The target is a DUF952 domain-containing protein from Penicillium.

Target sequence: MQEYMPLYVYKILPSACPVREPLPDRLPVSLTDQSSGFIHLSTALQVPEALKRIYKSEPLVYVLRIPYHKVLQDICWEIADGALSEALSEEELCPHLYNGLNLGRDDVESIAVWINEHGWEKVLLQAGPWLLY

Starting binder sequence: MEVTEEDFRYRMRANALVIRAWLLLQAVLAGGTGRITPAQVEEAREIRAAMEEIHAYLSAGETRFARELKRFLELKRDGFEEVLFSYLEEAERQ

All structures and outcomes here are computed predictions, and none has been tested by experiment.

The mutant M1N/W22L is predicted to impair binding severely. In the parent, the starting binder, Trp22 of helix 1 lies against target Gln126 and Pro129 and hydrogen-bonds to the Gln126 backbone, while Met1 only grazes the target. The mutant cannot be placed reliably. Losing the large ring is the likelier cause, although the two swaps are not separated.

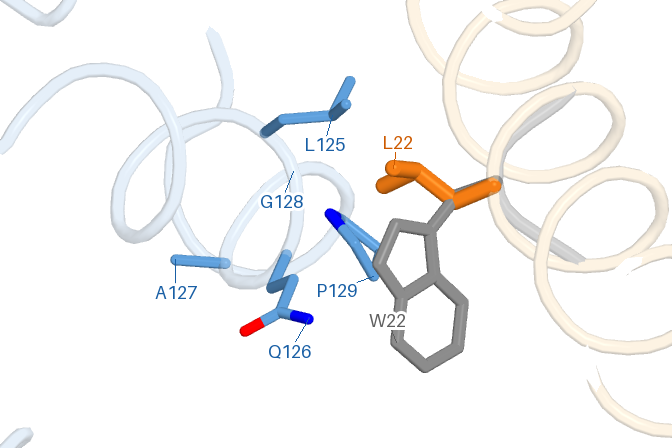
W22L overlaid on the parent's pose near target Gln126 and Pro129, with the old side chain gray, the new one orange and target residues blue. Dashes in these pictures mark polar contacts in a single prediction; the description keeps to bonds found in a majority of the models.

With W22F, predicted affinity is about the same, and the parent stays. Phenylalanine keeps the contacts with target Gln126 and Pro129 but cannot donate the hydrogen bond, and binder Ile19 and Leu25 lose their contacts nearby. An aromatic face seems to matter more here than the hydrogen bond.

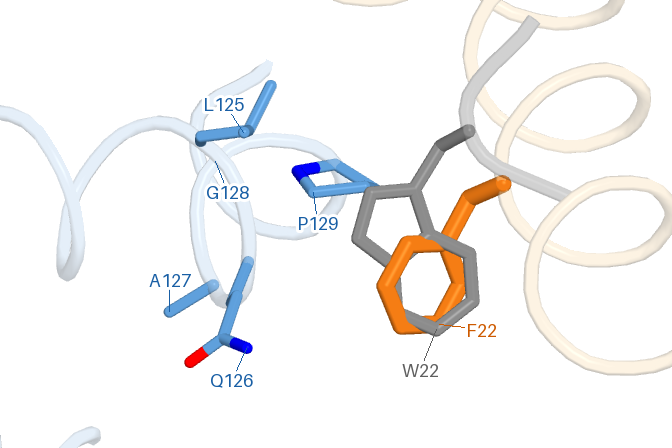
W22F beside target Gln126 and Pro129.

For R11G/F65M, the predicted effect is strongly negative. The parent's Arg11, in helix 1, hydrogen-bonds to the backbone of target Met5 and rests on Leu7 and Tyr133, a residue that binder Phe65 also meets from helix 3. No dependable pose emerges. Glycine removes a whole side chain and methionine removes a ring, so either could weaken the hold around target Tyr133.

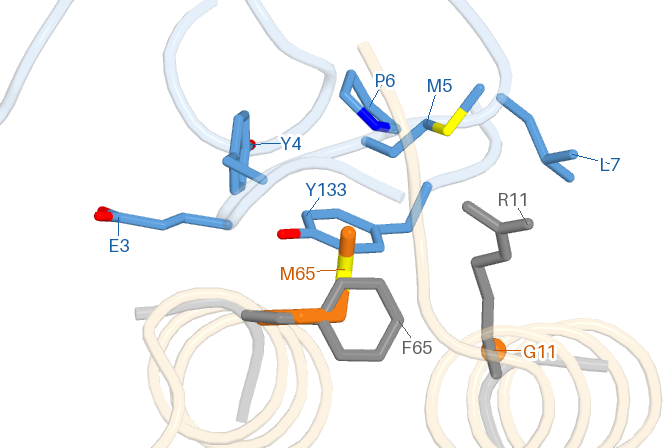
R11G and F65M on the parent's pose, near target Met5, Leu7 and Tyr133.

F8V/R64V/L69F/G79K lowers predicted affinity and leaves the pose uncertain. In the parent, Arg64 reaches target Tyr4, Trp77 and Leu93, Leu69 touches target Tyr133, and Phe8 and Gly79 are peripheral. Valine may be too short at 64, or phenylalanine too bulky at 69, but the cause is unresolved.

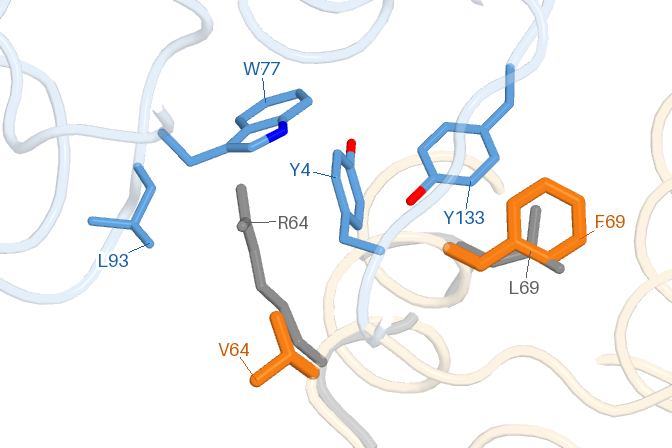
R64V and L69F on the parent's pose, with target Tyr4, Trp77, Leu93 and Tyr133.

E68H is predicted to improve binding, and this mutant becomes the parent. Glu68, in helix 3, sits against target Tyr4 and Tyr133 with its negative charge close to target Glu92. Histidine keeps the tyrosine contacts, adds Leu45 and Glu92, and hydrogen-bonds to Tyr133. Binder Arg64 trades its packing against target Trp77 and Leu93 for a salt bridge with Glu3. Relief of the charge repulsion probably explains much of the gain.

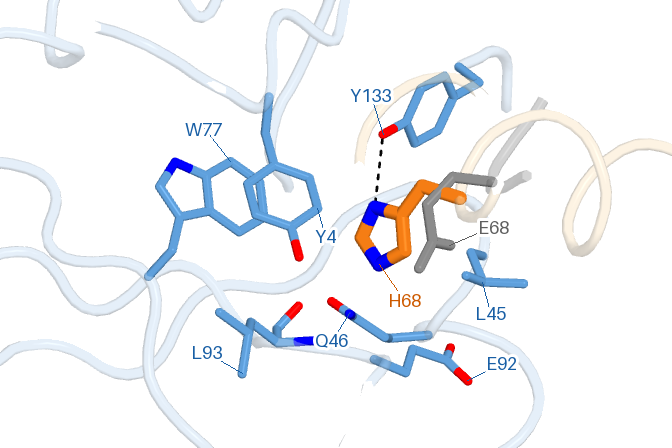
E68H among target Tyr4, Leu45, Glu92 and Tyr133.

R67Y leaves predicted binding essentially unchanged and is not kept. Arg67 forms a salt bridge with target Glu91, whereas tyrosine only brushes Glu92. Binder His68 also loses its contact with target Leu45 and its hydrogen bond to Tyr133. These interactions appear to be dispensable.

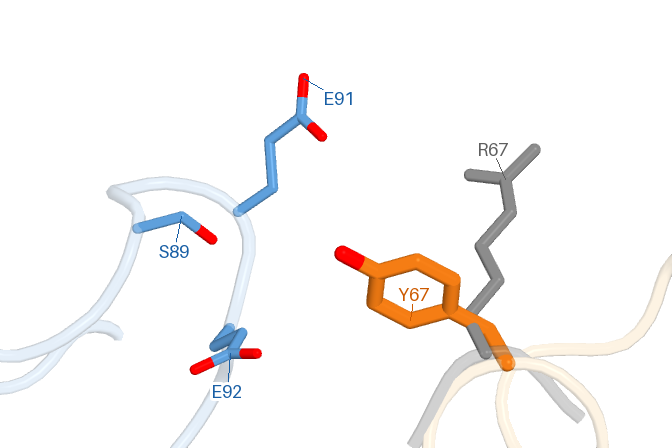
R67Y near target Glu91 and Glu92.

Predicted affinity is far lower for E2W/N15R/R67K/H68N, which has no reliable pose. In the parent, Glu2 touches target Met1, Arg67 pairs with Glu91, His68 sits by Tyr4 and Tyr133, and Asn15 lies against Leu132 while hydrogen-bonding to the Tyr133 backbone. Position 67 has already tolerated a bigger change, so a long arginine crowding the site of Asn15 is a more plausible, though unproven, cause.

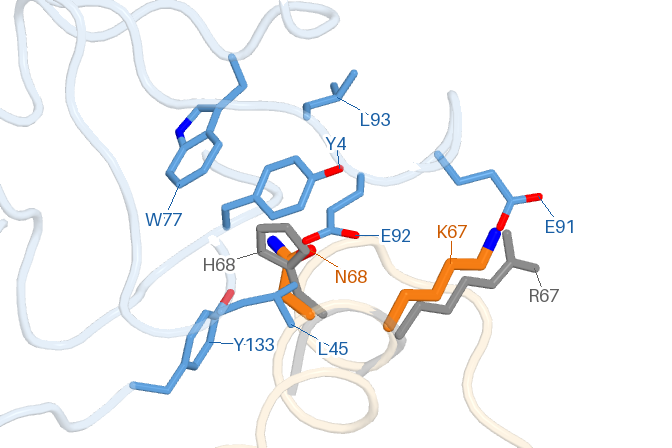
H68N and R67K on the parent's pose, near target Tyr4, Glu91, Glu92 and Tyr133.

N15G alone is predicted to impair binding greatly, and the complex cannot be modelled with confidence. Glycine has nothing to lay against target Leu132 and no amide side chain to bond with the backbone of Tyr133, the target's last residue. It may also loosen helix 1. Asn15 looks like an anchor of the interface.

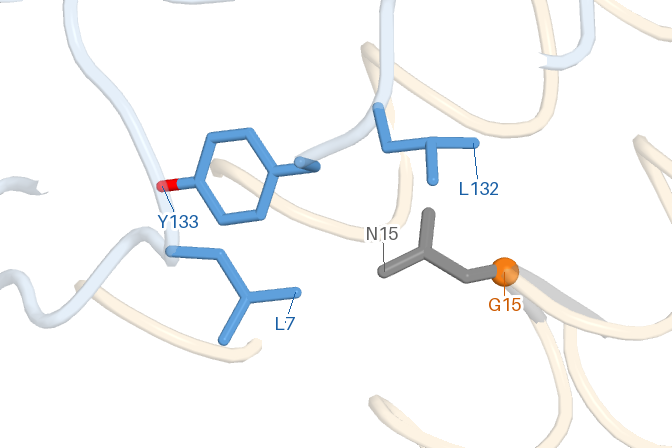
N15G on the parent's pose, beside target Leu7, Leu132 and Tyr133.

The predicted effect of F65Y is negative. Tyrosine still meets target Tyr4, Met5 and Tyr133, but the backbone hydrogen bond from position 65 to target Glu3 disappears, as does the contact of binder Ile19 with target Pro129. New contacts from binder Arg64 and His68 do not compensate. The added hydroxyl may fit poorly in this largely nonpolar spot.

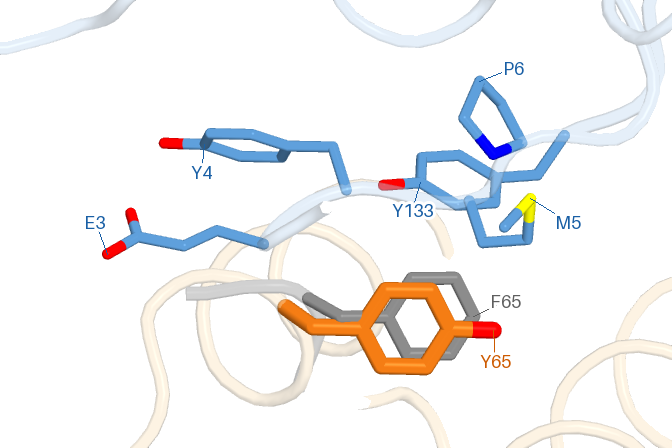
F65Y against target Glu3, Tyr4, Met5 and Tyr133.

M1Y/E2D/R71Q/L75R makes no real difference to predicted affinity, so the parent stands. Gln71 touches target Leu45 as arginine does, and Arg75 turns a faint contact with Leu45 into packing and a hydrogen bond to its backbone. Tyr1 remains marginal, while Asp2 lets go of target Met1. These positions seem permissive, though gains and losses could be cancelling.

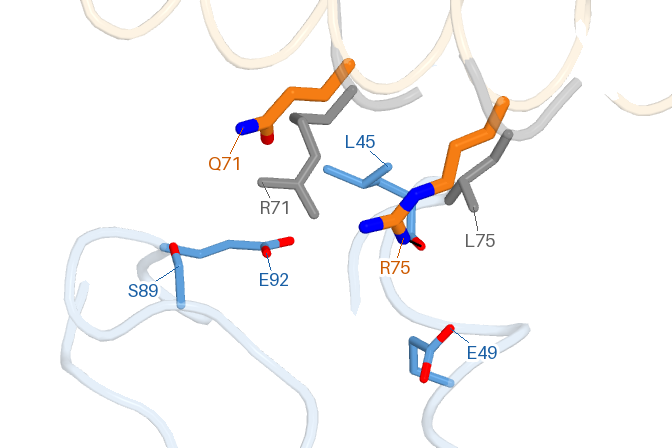
R71Q and L75R around target Leu45.

W22S/F65L/H68I/F80I has a large negative predicted effect and yields no trustworthy pose. It strips rings from several parts of the interface: Trp22 at target Pro129, Phe65 and His68 at Tyr4 and Tyr133, and Phe80 at Leu125. The smaller replacements probably cover too little surface, but no single swap can be blamed.

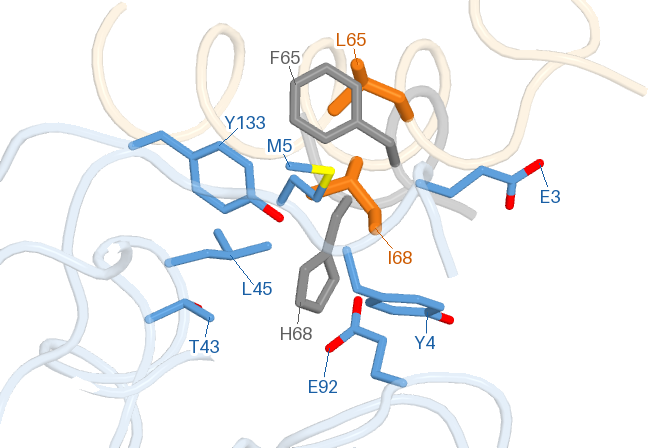
H68I and F65L near target Tyr4, Met5, Leu45 and Tyr133.

With H68I on its own, predicted binding holds roughly level, and histidine is retained. Isoleucine stays against target Tyr4 and Tyr133 but gives up Leu45, Glu92 and the hydrogen bond to Tyr133, while binder Arg64 gains a hydrogen bond to target Tyr4. This suggests that position 68 mainly needs to fill the space without a negative charge. It also points to the other swaps as the trouble in the previous mutant.

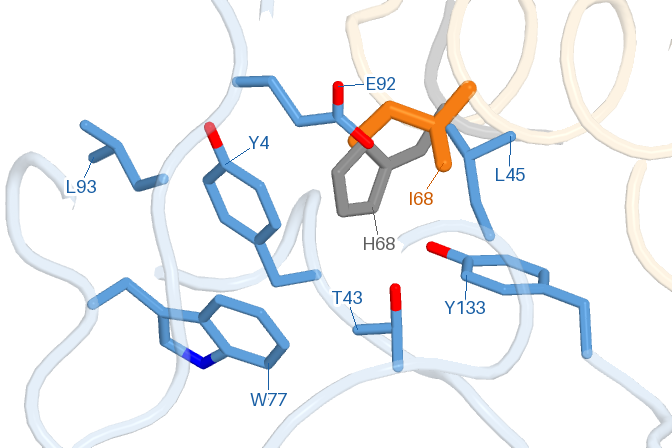
H68I between target Tyr4 and Tyr133.

V3A/R64A is predicted to impair binding. Ala3, near the binder's N-terminus, no longer reaches target Glu3. Ala64 still touches target Tyr4 but loses the arginine's packing and salt bridge with Glu3. Both swaps withdraw from the same target residue, which probably outweighs a new contact between binder Leu75 and target Pro48.

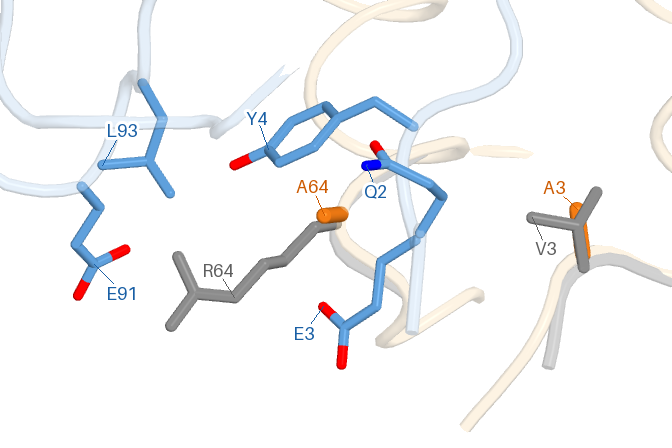
R64A and V3A near target Glu3 and Tyr4.

For E2L/R11K/Q26E/F65S, predicted affinity is lower, and the binder adopts a different pose. Leu2 and Ser65 make no steady contact, and Lys11 loses the hydrogen bond to target Met5 and only skims Leu7 and Tyr133. Glu26 leaves the vicinity of target Gln126 to bond with His69 and Lys70. That new polar pairing does not seem to replace the parent's grip on the two ends of the target chain.

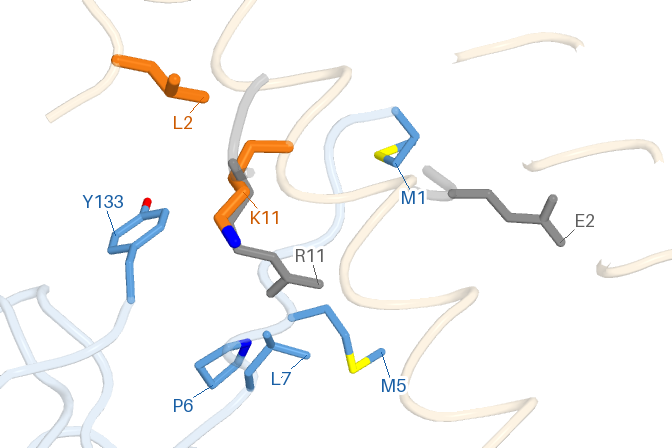
R11K and E2L with target Met1, Met5, Leu7 and Tyr133.

H68I/R71V/F72V/K76F is predicted to impair binding heavily, and no convincing pose is found. The parent's Phe72 spans target Ala44, Leu45, Leu132 and Tyr133, with binder Arg71 on Leu45 and Lys76 hydrogen-bonded to the Leu131 backbone. Since H68I is tolerated alone, suspicion falls on the rest, especially the small valine in place of the central ring at 72.

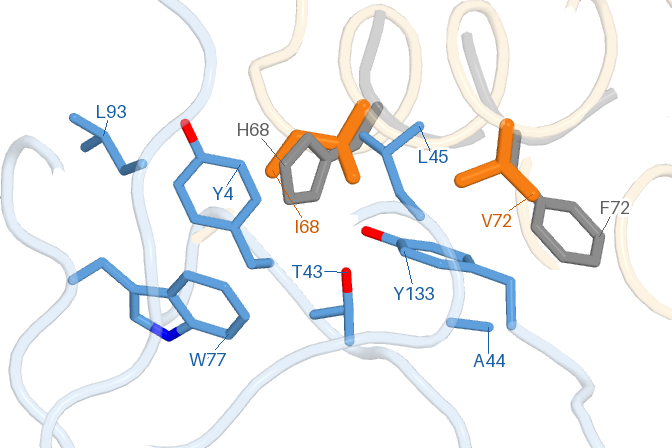
H68I and F72V on the parent's pose, near target Tyr4, Ala44, Leu45 and Tyr133.

The predicted effect of F8L/I19E/A50E/F72Y is positive, and all four swaps pass into the new parent. Tyr72 keeps the phenylalanine's contacts and adds a hydrogen bond to the backbone of target Leu131. Leu8 still touches target Met5, Glu19 keeps Pro129 but loses Leu132, and Glu50 in helix 2 makes no steady contact. The Tyr72 hydroxyl is an attractive explanation, but it is not tested alone.

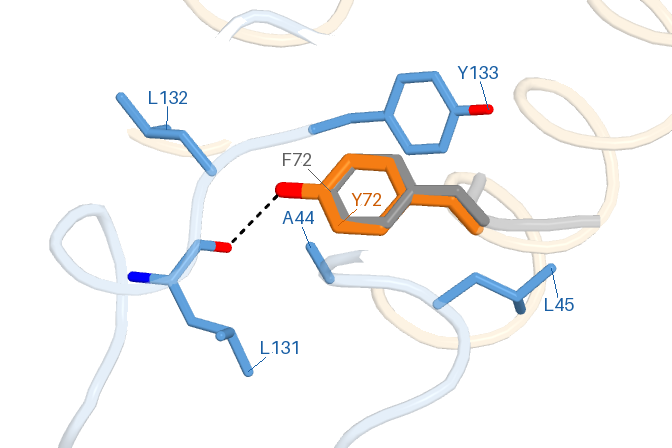
F72Y among target Ala44, Leu45, Leu131, Leu132 and Tyr133.

K76Y has a roughly neutral predicted effect and is left out. Like lysine in this parent, tyrosine hydrogen-bonds to the backbone of target Gly128, and it adds contact with Leu124. Elsewhere, binder Phe65 and His68 lose hydrogen bonds to target Glu3 and Glu92, respectively, which may offset the extra packing.

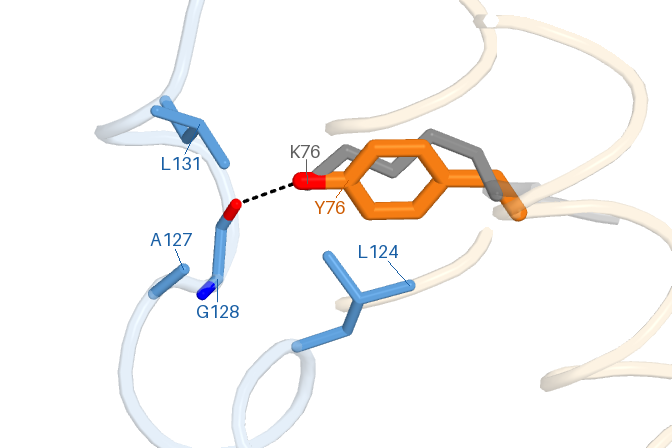
K76Y beside target Leu124 and Gly128.

Predicted affinity is higher with L58F/E82Q, which becomes the parent. Position 58, in helix 2, has no steady target contact before or after. Gln82 just reaches target Glu121, so removing a negative charge there may help. Binder His68 exchanges target Thr43, Gln46 and Glu92 for Trp77 and the Leu93 backbone, and binder Tyr72 gains a hydrogen bond to the Tyr133 backbone. The swaps' own contacts explain little, and the benefit may be indirect.

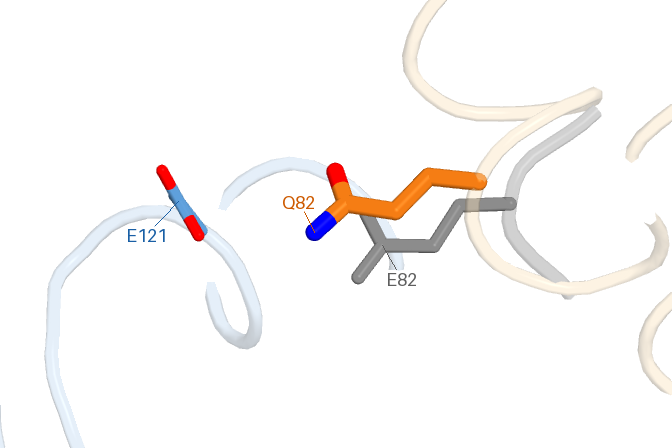
E82Q near target Glu121.

R64K/R71W is predicted to impair binding and is dropped. Lys64 still touches target Glu3 and Tyr4 but loses the salt bridge and the contact with Leu93. Trp71 keeps target Leu45 and adds Glu92, yet binder Val3 and Phe65 both come away from target Tyr4. Lysine may be a poor substitute for arginine's longer, flat-ended side chain, though the bulky tryptophan could also be responsible.

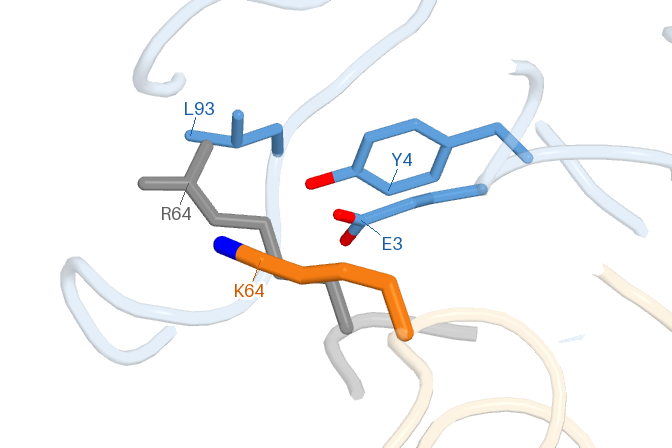
R64K near target Glu3, Tyr4 and Leu93.

The best design overall carries F8L/I19E/A50E/L58F/E68H/F72Y/E82Q. Its predicted binding is far better than that of the starting binder, and its interface is modelled with confidence.

Final binder sequence: MEVTEEDLRYRMRANALVERAWLLLQAVLAGGTGRITPAQVEEAREIRAEMEEIHAYFSAGETRFARHLKRYLELKRDGFEQVLFSYLEEAERQ

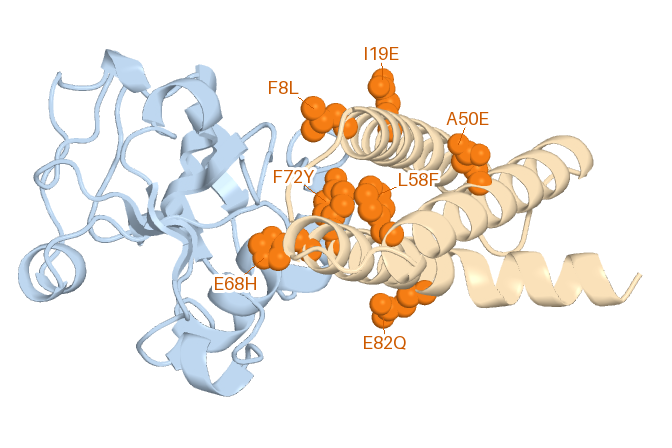
The whole final complex, with the target pale blue, the binder pale orange and side chains that differ from the start as orange spheres.

The predictions favor a binder whose helices 1 and 3 enclose the target's C-terminal Leu132 and Tyr133 while also holding its N-terminal Glu3, Tyr4 and Met5. On helix 1, they favor asparagine at 15 for the Tyr133 backbone and an aromatic ring at 22 over Pro129. On helix 3, they favor phenylalanine at 65 and an uncharged side chain such as histidine or isoleucine at 68. Evidence from combined swaps also supports arginine at 11 for the Met5 backbone, arginine at 64 for Glu3, and a ring at 72, preferably tyrosine, between Leu45 and the target's C-terminus.

Binder positions 67 and 76 each accept tyrosine, and 71 and 75 appear to allow some variation, with no predicted gain from the extra contacts. The predictions disfavor glycine at 15, tyrosine at 65, a negative charge at 68 beside target Glu92, and combinations that shrink the arginines and aromatic rings carrying the interface.